# Tuning a minibinder against a DUF29 protein

The target is a DUF29 domain-containing protein from Pleurocapsa sp. CCALA 161, and the sequence used here may cover just one domain of it.

Target sequence: MEELLELEQCLLTSDIEKAIEITQELIEMSKADILRKIESYLKILLIHLIKQKVENRSTKSGNYSIKESSEQIKKINKRRKASGWYASEEELEEMCASVFGSAIGKASLEIFEGTLSESEIEEKINRKELIAQAIALMEN

The site combines a largely hydrophobic helical surface near the target's N-terminus with a more polar region rich in lysine and arginine. Facing it is a 71-residue minibinder.

Starting binder: ENLKELVELLQEAGEIVVKNAYDTYEEAEKEEGGDPEQVKELKENADEIEKLFNRLLDLALEILEEAKKNS

In silico complex, binder last:
Amino acid sequence: MEELLELEQCLLTSDIEKAIEITQELIEMSKADILRKIESYLKILLIHLIKQKVENRSTKSGNYSIKESSEQIKKINKRRKASGWYASEEELEEMCASVFGSAIGKASLEIFEGTLSESEIEEKINRKELIAQAIALMEN
Amino acid sequence: ENLKELVELLQEAGEIVVKNAYDTYEEAEKEEGGDPEQVKELKENADEIEKLFNRLLDLALEILEEAKKNS
């Protein structure tokens, strides 16, 4: 909000170069916020896919988390006025890869009440397969 | 010149910032057990941000039009 008020002041005083600078900063910060939200939901999505694979079962709450995370990612990633997406499929794959270790860490605390190490979980899954599964859930 | 660039940047910024604000409101609205007063405040904030960007864009367009008349 303060940046918007500063921007308005710049327009009212005809400081166009400063207005451009502030507006560019808003764009970059807002894009970064969108990508951080997507990344957070991707981590949640991956956690549940890992748990589902390792526990070899589905639960009602796990299925809901998977559905809700994928729907939120698609909503957040969709541009409002222009057609397209803020993050490409390739960028989503990179984001999945970047948070995968963290997702395994979180899953290790929850699977069978924390009895499996991260290494044991890694042996039971295929990263590429799970990332592809996550990407497929967000396609439309 | 710089004014046309500013108008284009404001259009892009408005799209992204307004989207972020409404996304935040909608996430809170879906949350079970959420605070209805907070959800209302988030919607009002998103509405206010959208109105402010529309005003900023209108102001920038007025400045651009005045610059054309005076040059």

The binder's first helix runs across target I16, I20, T23 and I27 toward the basic loop spanning K78 to K81. Its second helix covers target L4, L7 and L11.

Every structure and binding outcome here is a computational prediction, not a laboratory measurement. Each trial mutates the best design so far, called the baseline, and is compared with it.

## Trial 1: V17K/L52M

Is binding preserved, improved or reduced following V17K/L52M?

Result: Preserved, according to the prediction.

On the binder's first helix, V17 grazes target L26 and S30, and lysine only brushes S30. On the second, methionine keeps L52's contact with target L4 and also reaches L5. Together, these small shifts bring no clear advantage, so the baseline stays.

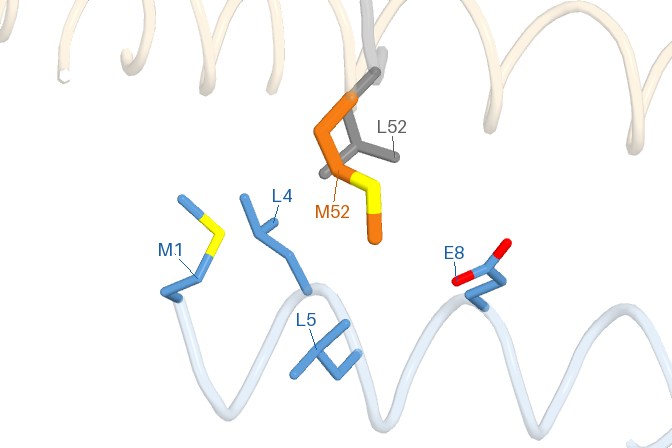
L52M near target M1, L4, L5 and E8, with the old side chain gray, the new one orange and target residues blue. Here and below, any dashes link polar atoms that lie close in one sampled model; the description keeps to bonds found in a majority of the models.

## Trial 2: K30R

Does binding survive K30R intact?

Result: Yes, predicted binding is about the same.

Binder K30, late in the first helix, sits near the like charge of target K75. Arginine instead hydrogen bonds to target Q72. That looks more comfortable, but such a bond competes with water and may be worth little. The mutation is not kept.

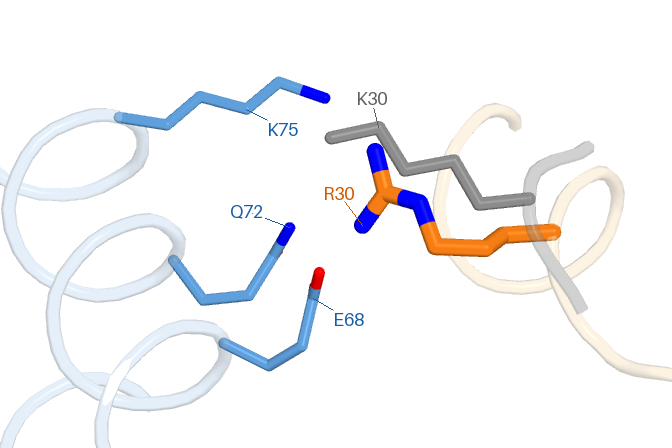
K30R with target E68, Q72 and K75.

## Trial 3: E26K

True or false: relative to the baseline, E26K would favor binding?

Result: False; modelled binding is essentially unaffected.

Reversing this first-helix charge removes a salt bridge to target K75 and leaves the lysine without a lasting partner. Binder E12 and T24 also lose their links to target K31 and K37, while binder E50 gains a salt bridge to target R80. These changes may offset one another. The baseline keeps E26.

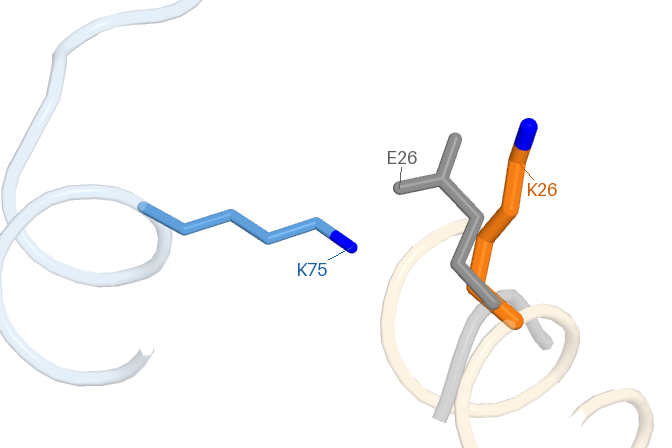
E26K beside target K75.

## Trial 4: K30R/L56F

Does K30R/L56F make the binder stick better?

Result: Yes, predicted binding improves, and this design becomes the baseline.

On the second helix, L56 rests against target L7, E8 and L11. The larger phenylalanine keeps these contacts and extends to target L4. Binder R30 now forms a salt bridge with target E68, hydrogen bonds to Y41 and leans on Q72. Among other shifts, binder E15 gains a salt bridge to target R79.

Since K30R alone made little difference, fuller coverage of the leucine patch by F56 is a plausible explanation, though the mutations may cooperate.

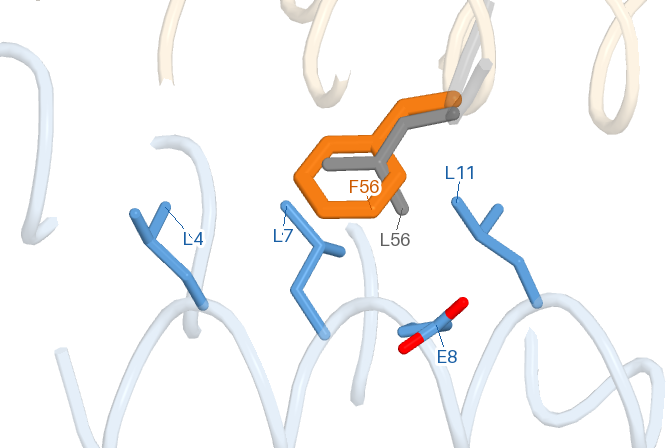
L56F with target L4, L7, E8 and L11.

## Trial 5: L10S/N20Y

Is binding diminished in the L10S/N20Y variant?

Result: Yes, predicted binding is greatly diminished.

Both positions lie on the first helix. Shrinking L10 to serine removes its packing against target T23. Binder N20 hydrogen bonds to target D33 and K37, whereas tyrosine lies against D33, I34 and K37 without those bonds. Lost packing, lost polar pairing or both could be responsible, and neither mutation is kept.

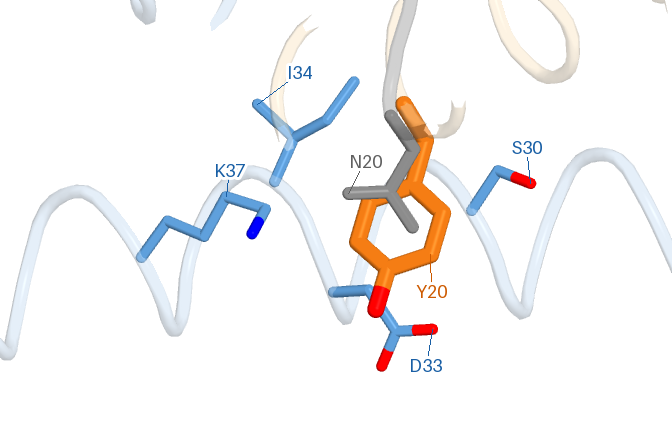
N20Y with target S30, D33, I34 and K37.

## Trial 6: F56Q

Is it correct to say that F56Q outperforms the baseline?

Result: No, it is predicted to bind less well.

Glutamine still contacts target L7 and L11 and hydrogen bonds to the backbone of L4, but it gives up the ring's packing against L4 and E8. A polar amide is probably a poorer cover for this leucine-rich surface. F56 stays.

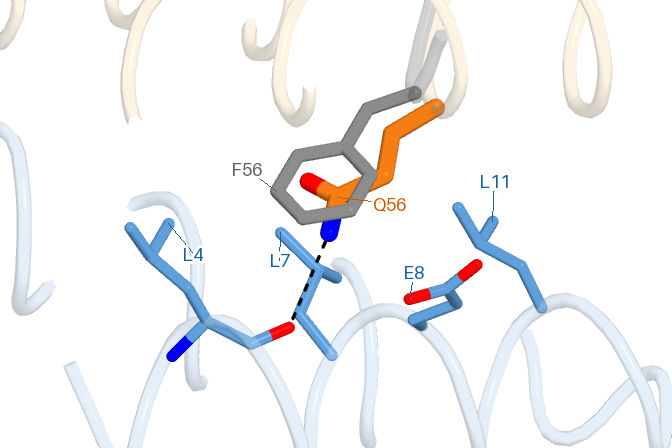
F56Q with target L4, L7, E8 and L11.

## Trial 7: E15F

Does E15F preserve, improve or reduce binding?

Result: It reduces predicted binding.

From the first helix, E15 forms a salt bridge with target R79 and a hydrogen bond to the backbone of R80. Phenylalanine can lie against both arginines but makes neither bond, which suggests that this basic loop prefers a carboxylate to bulk. Binder N20 also loses its hydrogen bond to target D33. The baseline keeps E15.

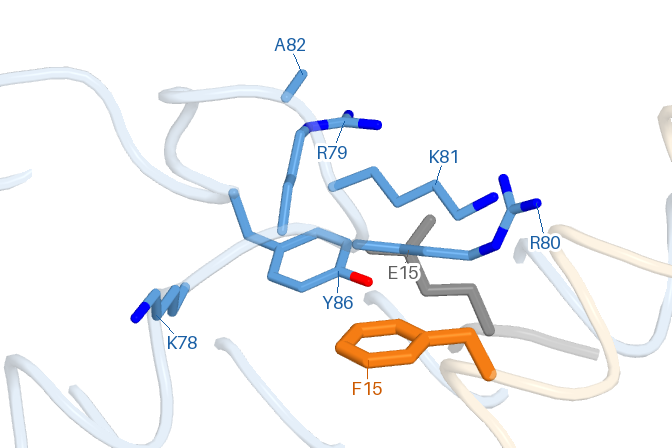
E15F beside the target's K78 to A82 loop and Y86.

## Trial 8: L52I

Does binding come through L52I intact?

Result: Yes, it is computed to be about level.

In this baseline, binder L52 only skims target L4, and isoleucine does the same. Neighboring binder F53 picks up a contact with target L26, without evident benefit. Position 52 appears peripheral, consistent with the neutral trial that included methionine there, and leucine stays.

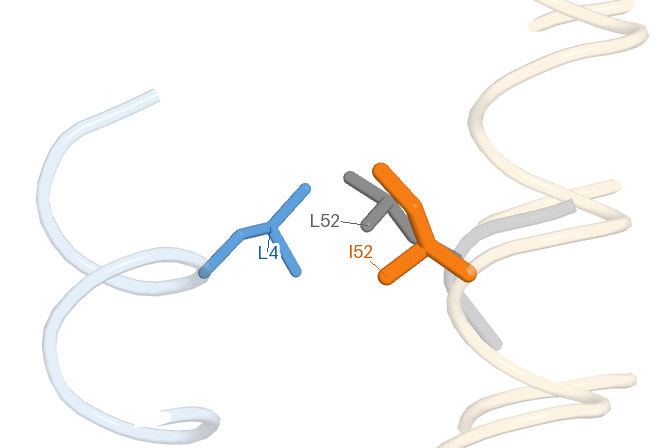
L52I beside target L4.

## Trial 9: K19Q

True or false: K19Q would favor binding over the baseline?

Result: True; predicted binding improves, and K19Q joins K30R/L56F in the baseline.

Binder K19, midway along the first helix, lies among target I34, I76, R80 and Y86 and hydrogen bonds to the backbone of K75, I76 and K78. Glutamine keeps the I76 and K78 bonds, still rests against R80 and Y86, and adds a hydrogen bond to Y86.

A neutral amide can both donate and accept hydrogen bonds. It may suit this spot because it satisfies the backbone without bringing more positive charge to an already basic loop.

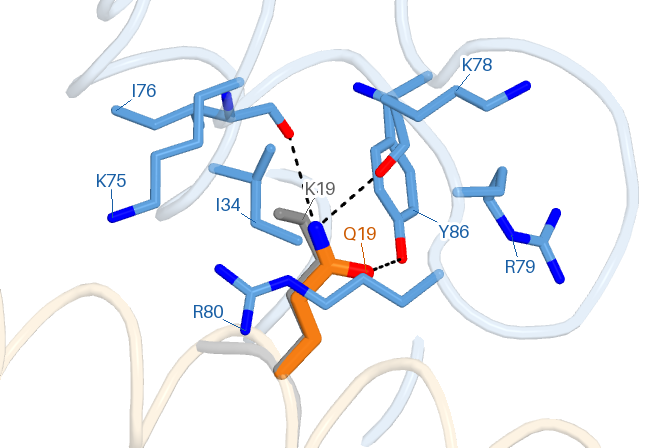
K19Q with target I34, K75, I76, K78, R79, R80 and Y86.

## Trial 10: L59Q

Does L59Q help the binder hold on to the target?

Result: No, predicted binding stays roughly where it was.

Binder L59, on the second helix, touches target L11 and L12, while glutamine retains only L11. A polar residue is tolerated here better than at position 56, suggesting that this end of the patch matters less. The baseline is unchanged.

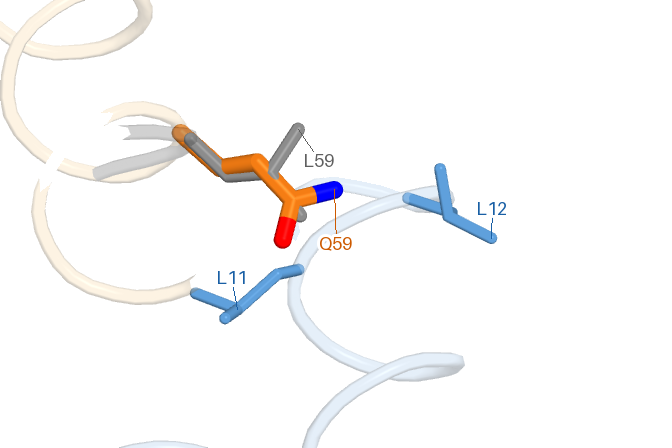
L59Q with target L11 and L12.

## Trial 11: E5D

Is binding diminished in the E5D variant?

Result: No, it is predicted to hold steady.

Near the start of the first helix, E5 lies against target I20, which the shorter aspartate hardly reaches. Binder N2, L6 and L9 also contact that isoleucine, perhaps making this contact dispensable. With no gain, E5 stays.

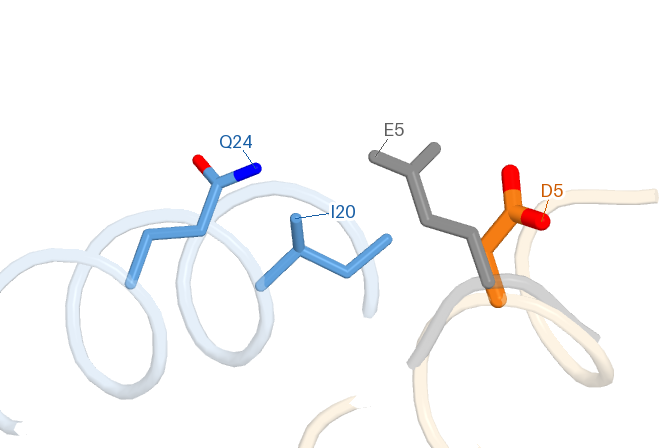
E5D with target I20 and Q24.

## Trial 12: E12P

Is it fair to say that E12P outperforms the baseline?

Result: No, it underperforms in predicted binding.

Binder E12 rests on target I27 and forms a salt bridge with K31, and proline maintains neither contact. Proline also lacks the backbone amide hydrogen that a helix uses for bonding. The same salt bridge vanished in the improved design of trial 4, so strain in the first helix may be the greater problem. The mutation is dropped.

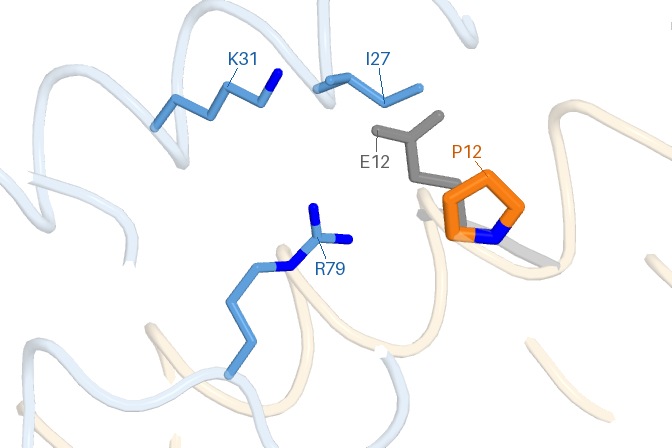
E12P with target I27, K31 and R79.

## Trial 13: E15R/R30I

Is binding preserved, improved or reduced following E15R/R30I?

Result: Sharply reduced in the prediction.

Binder E15 pairs with target R79 and hydrogen bonds to the backbone of R80, K81 and A82. Arginine keeps only a contact with K81 and places a positive charge by the basic loop. At binder position 30, isoleucine loses the salt bridge to target E68 and only grazes E68 and Q72.

The E15 loss echoes trial 7, but the damage cannot be divided between the mutations. Neither is kept.

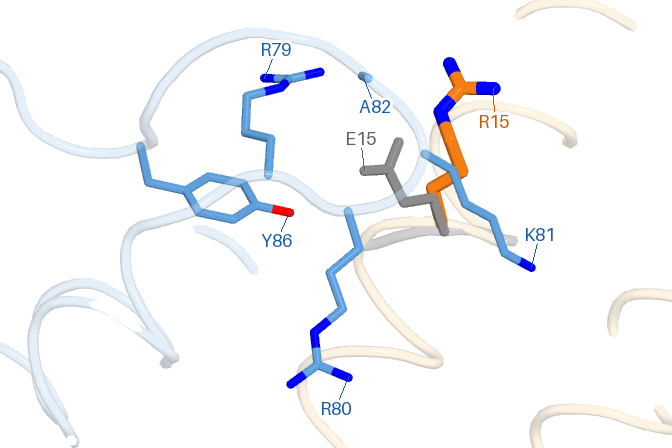
E15R with target R79, R80, K81, A82 and Y86.

## Trial 14: E5T/F56Y

Does binding survive E5T/F56Y intact?

Result: Yes, modelled binding is on par with the baseline.

Threonine keeps binder position 5 against target I20. Tyrosine retains F56's packing with target L7, E8 and L11 and trades its L4 packing for a backbone hydrogen bond. Glutamine made that bond too and fared worse, so the aromatic ring is the likelier asset. The baseline stays.

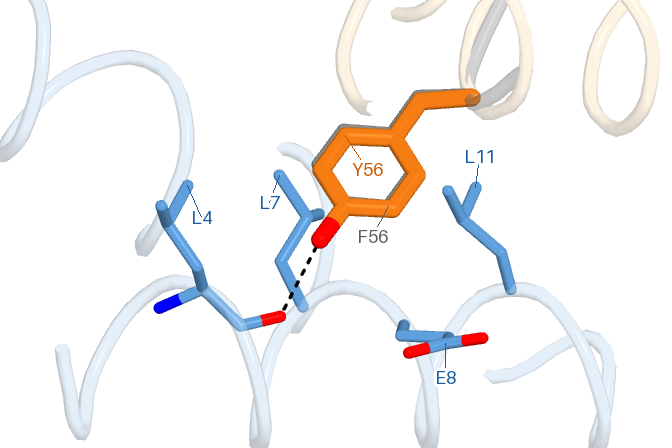
F56Y with target L4, L7, E8 and L11.

## Trial 15: L9E

True or false: L9E would favor binding?

Result: False; binding is expected to be largely unaffected.

On the first helix, L9 contacts target I20, T23 and Q24. Glutamate loses I20 but keeps the other partners, whose polar character may explain why a charge is acceptable. Binder L6 also gains a contact with target L11. L9E is not carried forward.

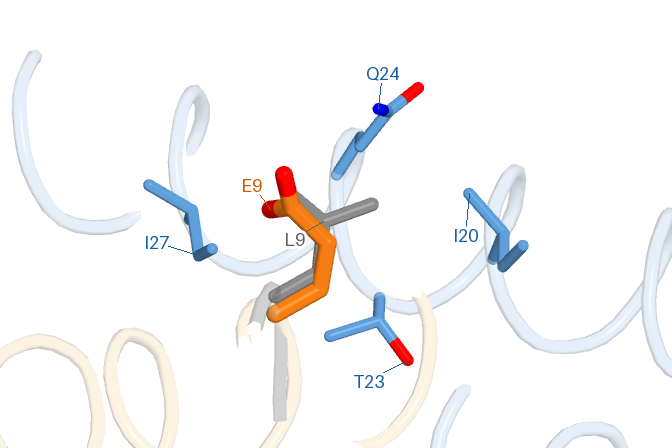
L9E with target I20, T23, Q24 and I27.

## Trial 16: R30Y/F56N

Does R30Y/F56N make the binder stick better?

Result: No, it makes predicted binding far worse.

Tyrosine gives up binder R30's salt bridge to target E68 and its contact with Q72, finding no stable replacement. Asparagine at binder position 56 touches target L7, E8 and L11 and bonds to the L4 backbone, just as tyrosine did there.

The contacts alone therefore do not distinguish N56 from Y56, though a small amide presumably buries less hydrophobic surface. Either mutation could contribute, and both are discarded.

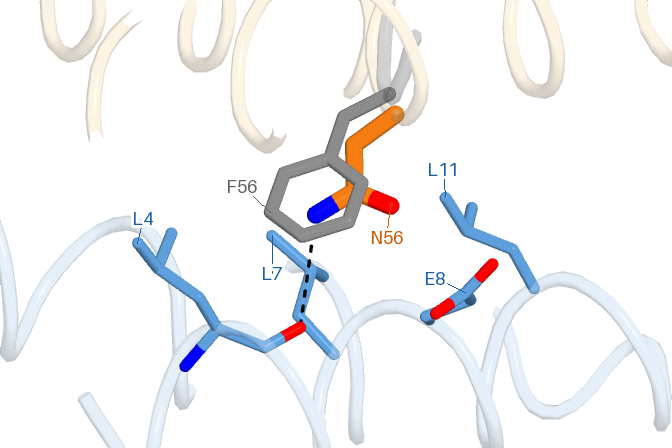
F56N with target L4, L7, E8 and L11.

## Trial 17: E27M/F53L

Is binding diminished in the E27M/F53L variant?

Result: No, predicted binding is enhanced, and both mutations enter the baseline.

On the first helix, E27 lies against target K37. Methionine keeps that contact and adds target Y41, whose ring suits a flexible, sulfur-containing side chain. On the second helix, leucine touches target L4 as F53 did, and binder I49 joins it, while binder L59 and I63 lose contacts farther along.

The gain may come from reaching Y41, from repacking around L4 or from both, since neither mutation is tested alone.

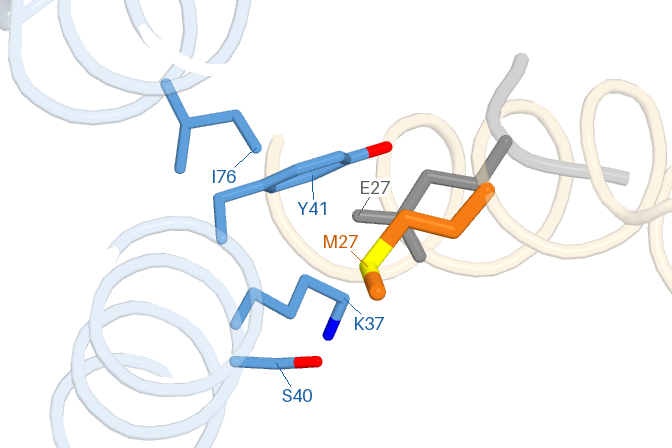
E27M with target K37, S40, Y41 and I76.

## What this target wants from a binder

The best design overall comes from trial 17. It carries K19Q/E27M/K30R/F53L/L56F and is predicted to bind far better than the starting binder, with a confidently modelled interface.

Final binder: ENLKELVELLQEAGEIVVQNAYDTYEMAEREEGGDPEQVKELKENADEIEKLLNRFLDLALEILEEAKKNS

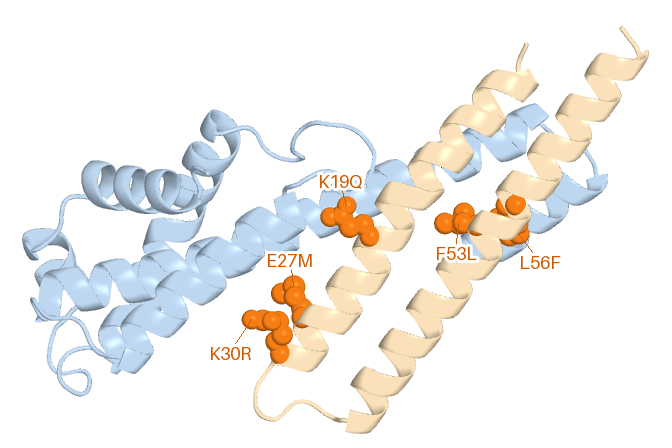
The final complex, with the target pale blue, the binder pale orange and side chains that differ from the start as orange spheres.

The predictions favor an aromatic residue at binder position 56, over the target's L4, L7 and L11. Phenylalanine serves well, and tyrosine appears comparable. Beside the target's basic loop, they favor glutamate at binder position 15 and neutral glutamine over lysine at 19, with both side chains bonding to the target's backbone.

Other preferences rest on paired mutations and are less certain: binder L10 against target T23, N20 bonding to target D33 and K37, M27 against target Y41, R30 paired with target E68, and L53 beside target L4. Binder positions 5, 9, 17, 26, 52 and 59 tolerate the substitutions tried.

The predictions argue against proline within the first helix, an aromatic or positive side chain at position 15, and a polar amide at 56. Overall, they favor a binder that covers the target's leucine patch with hydrophobic bulk and meets its basic loop with acidic or neutral hydrogen-bonding groups.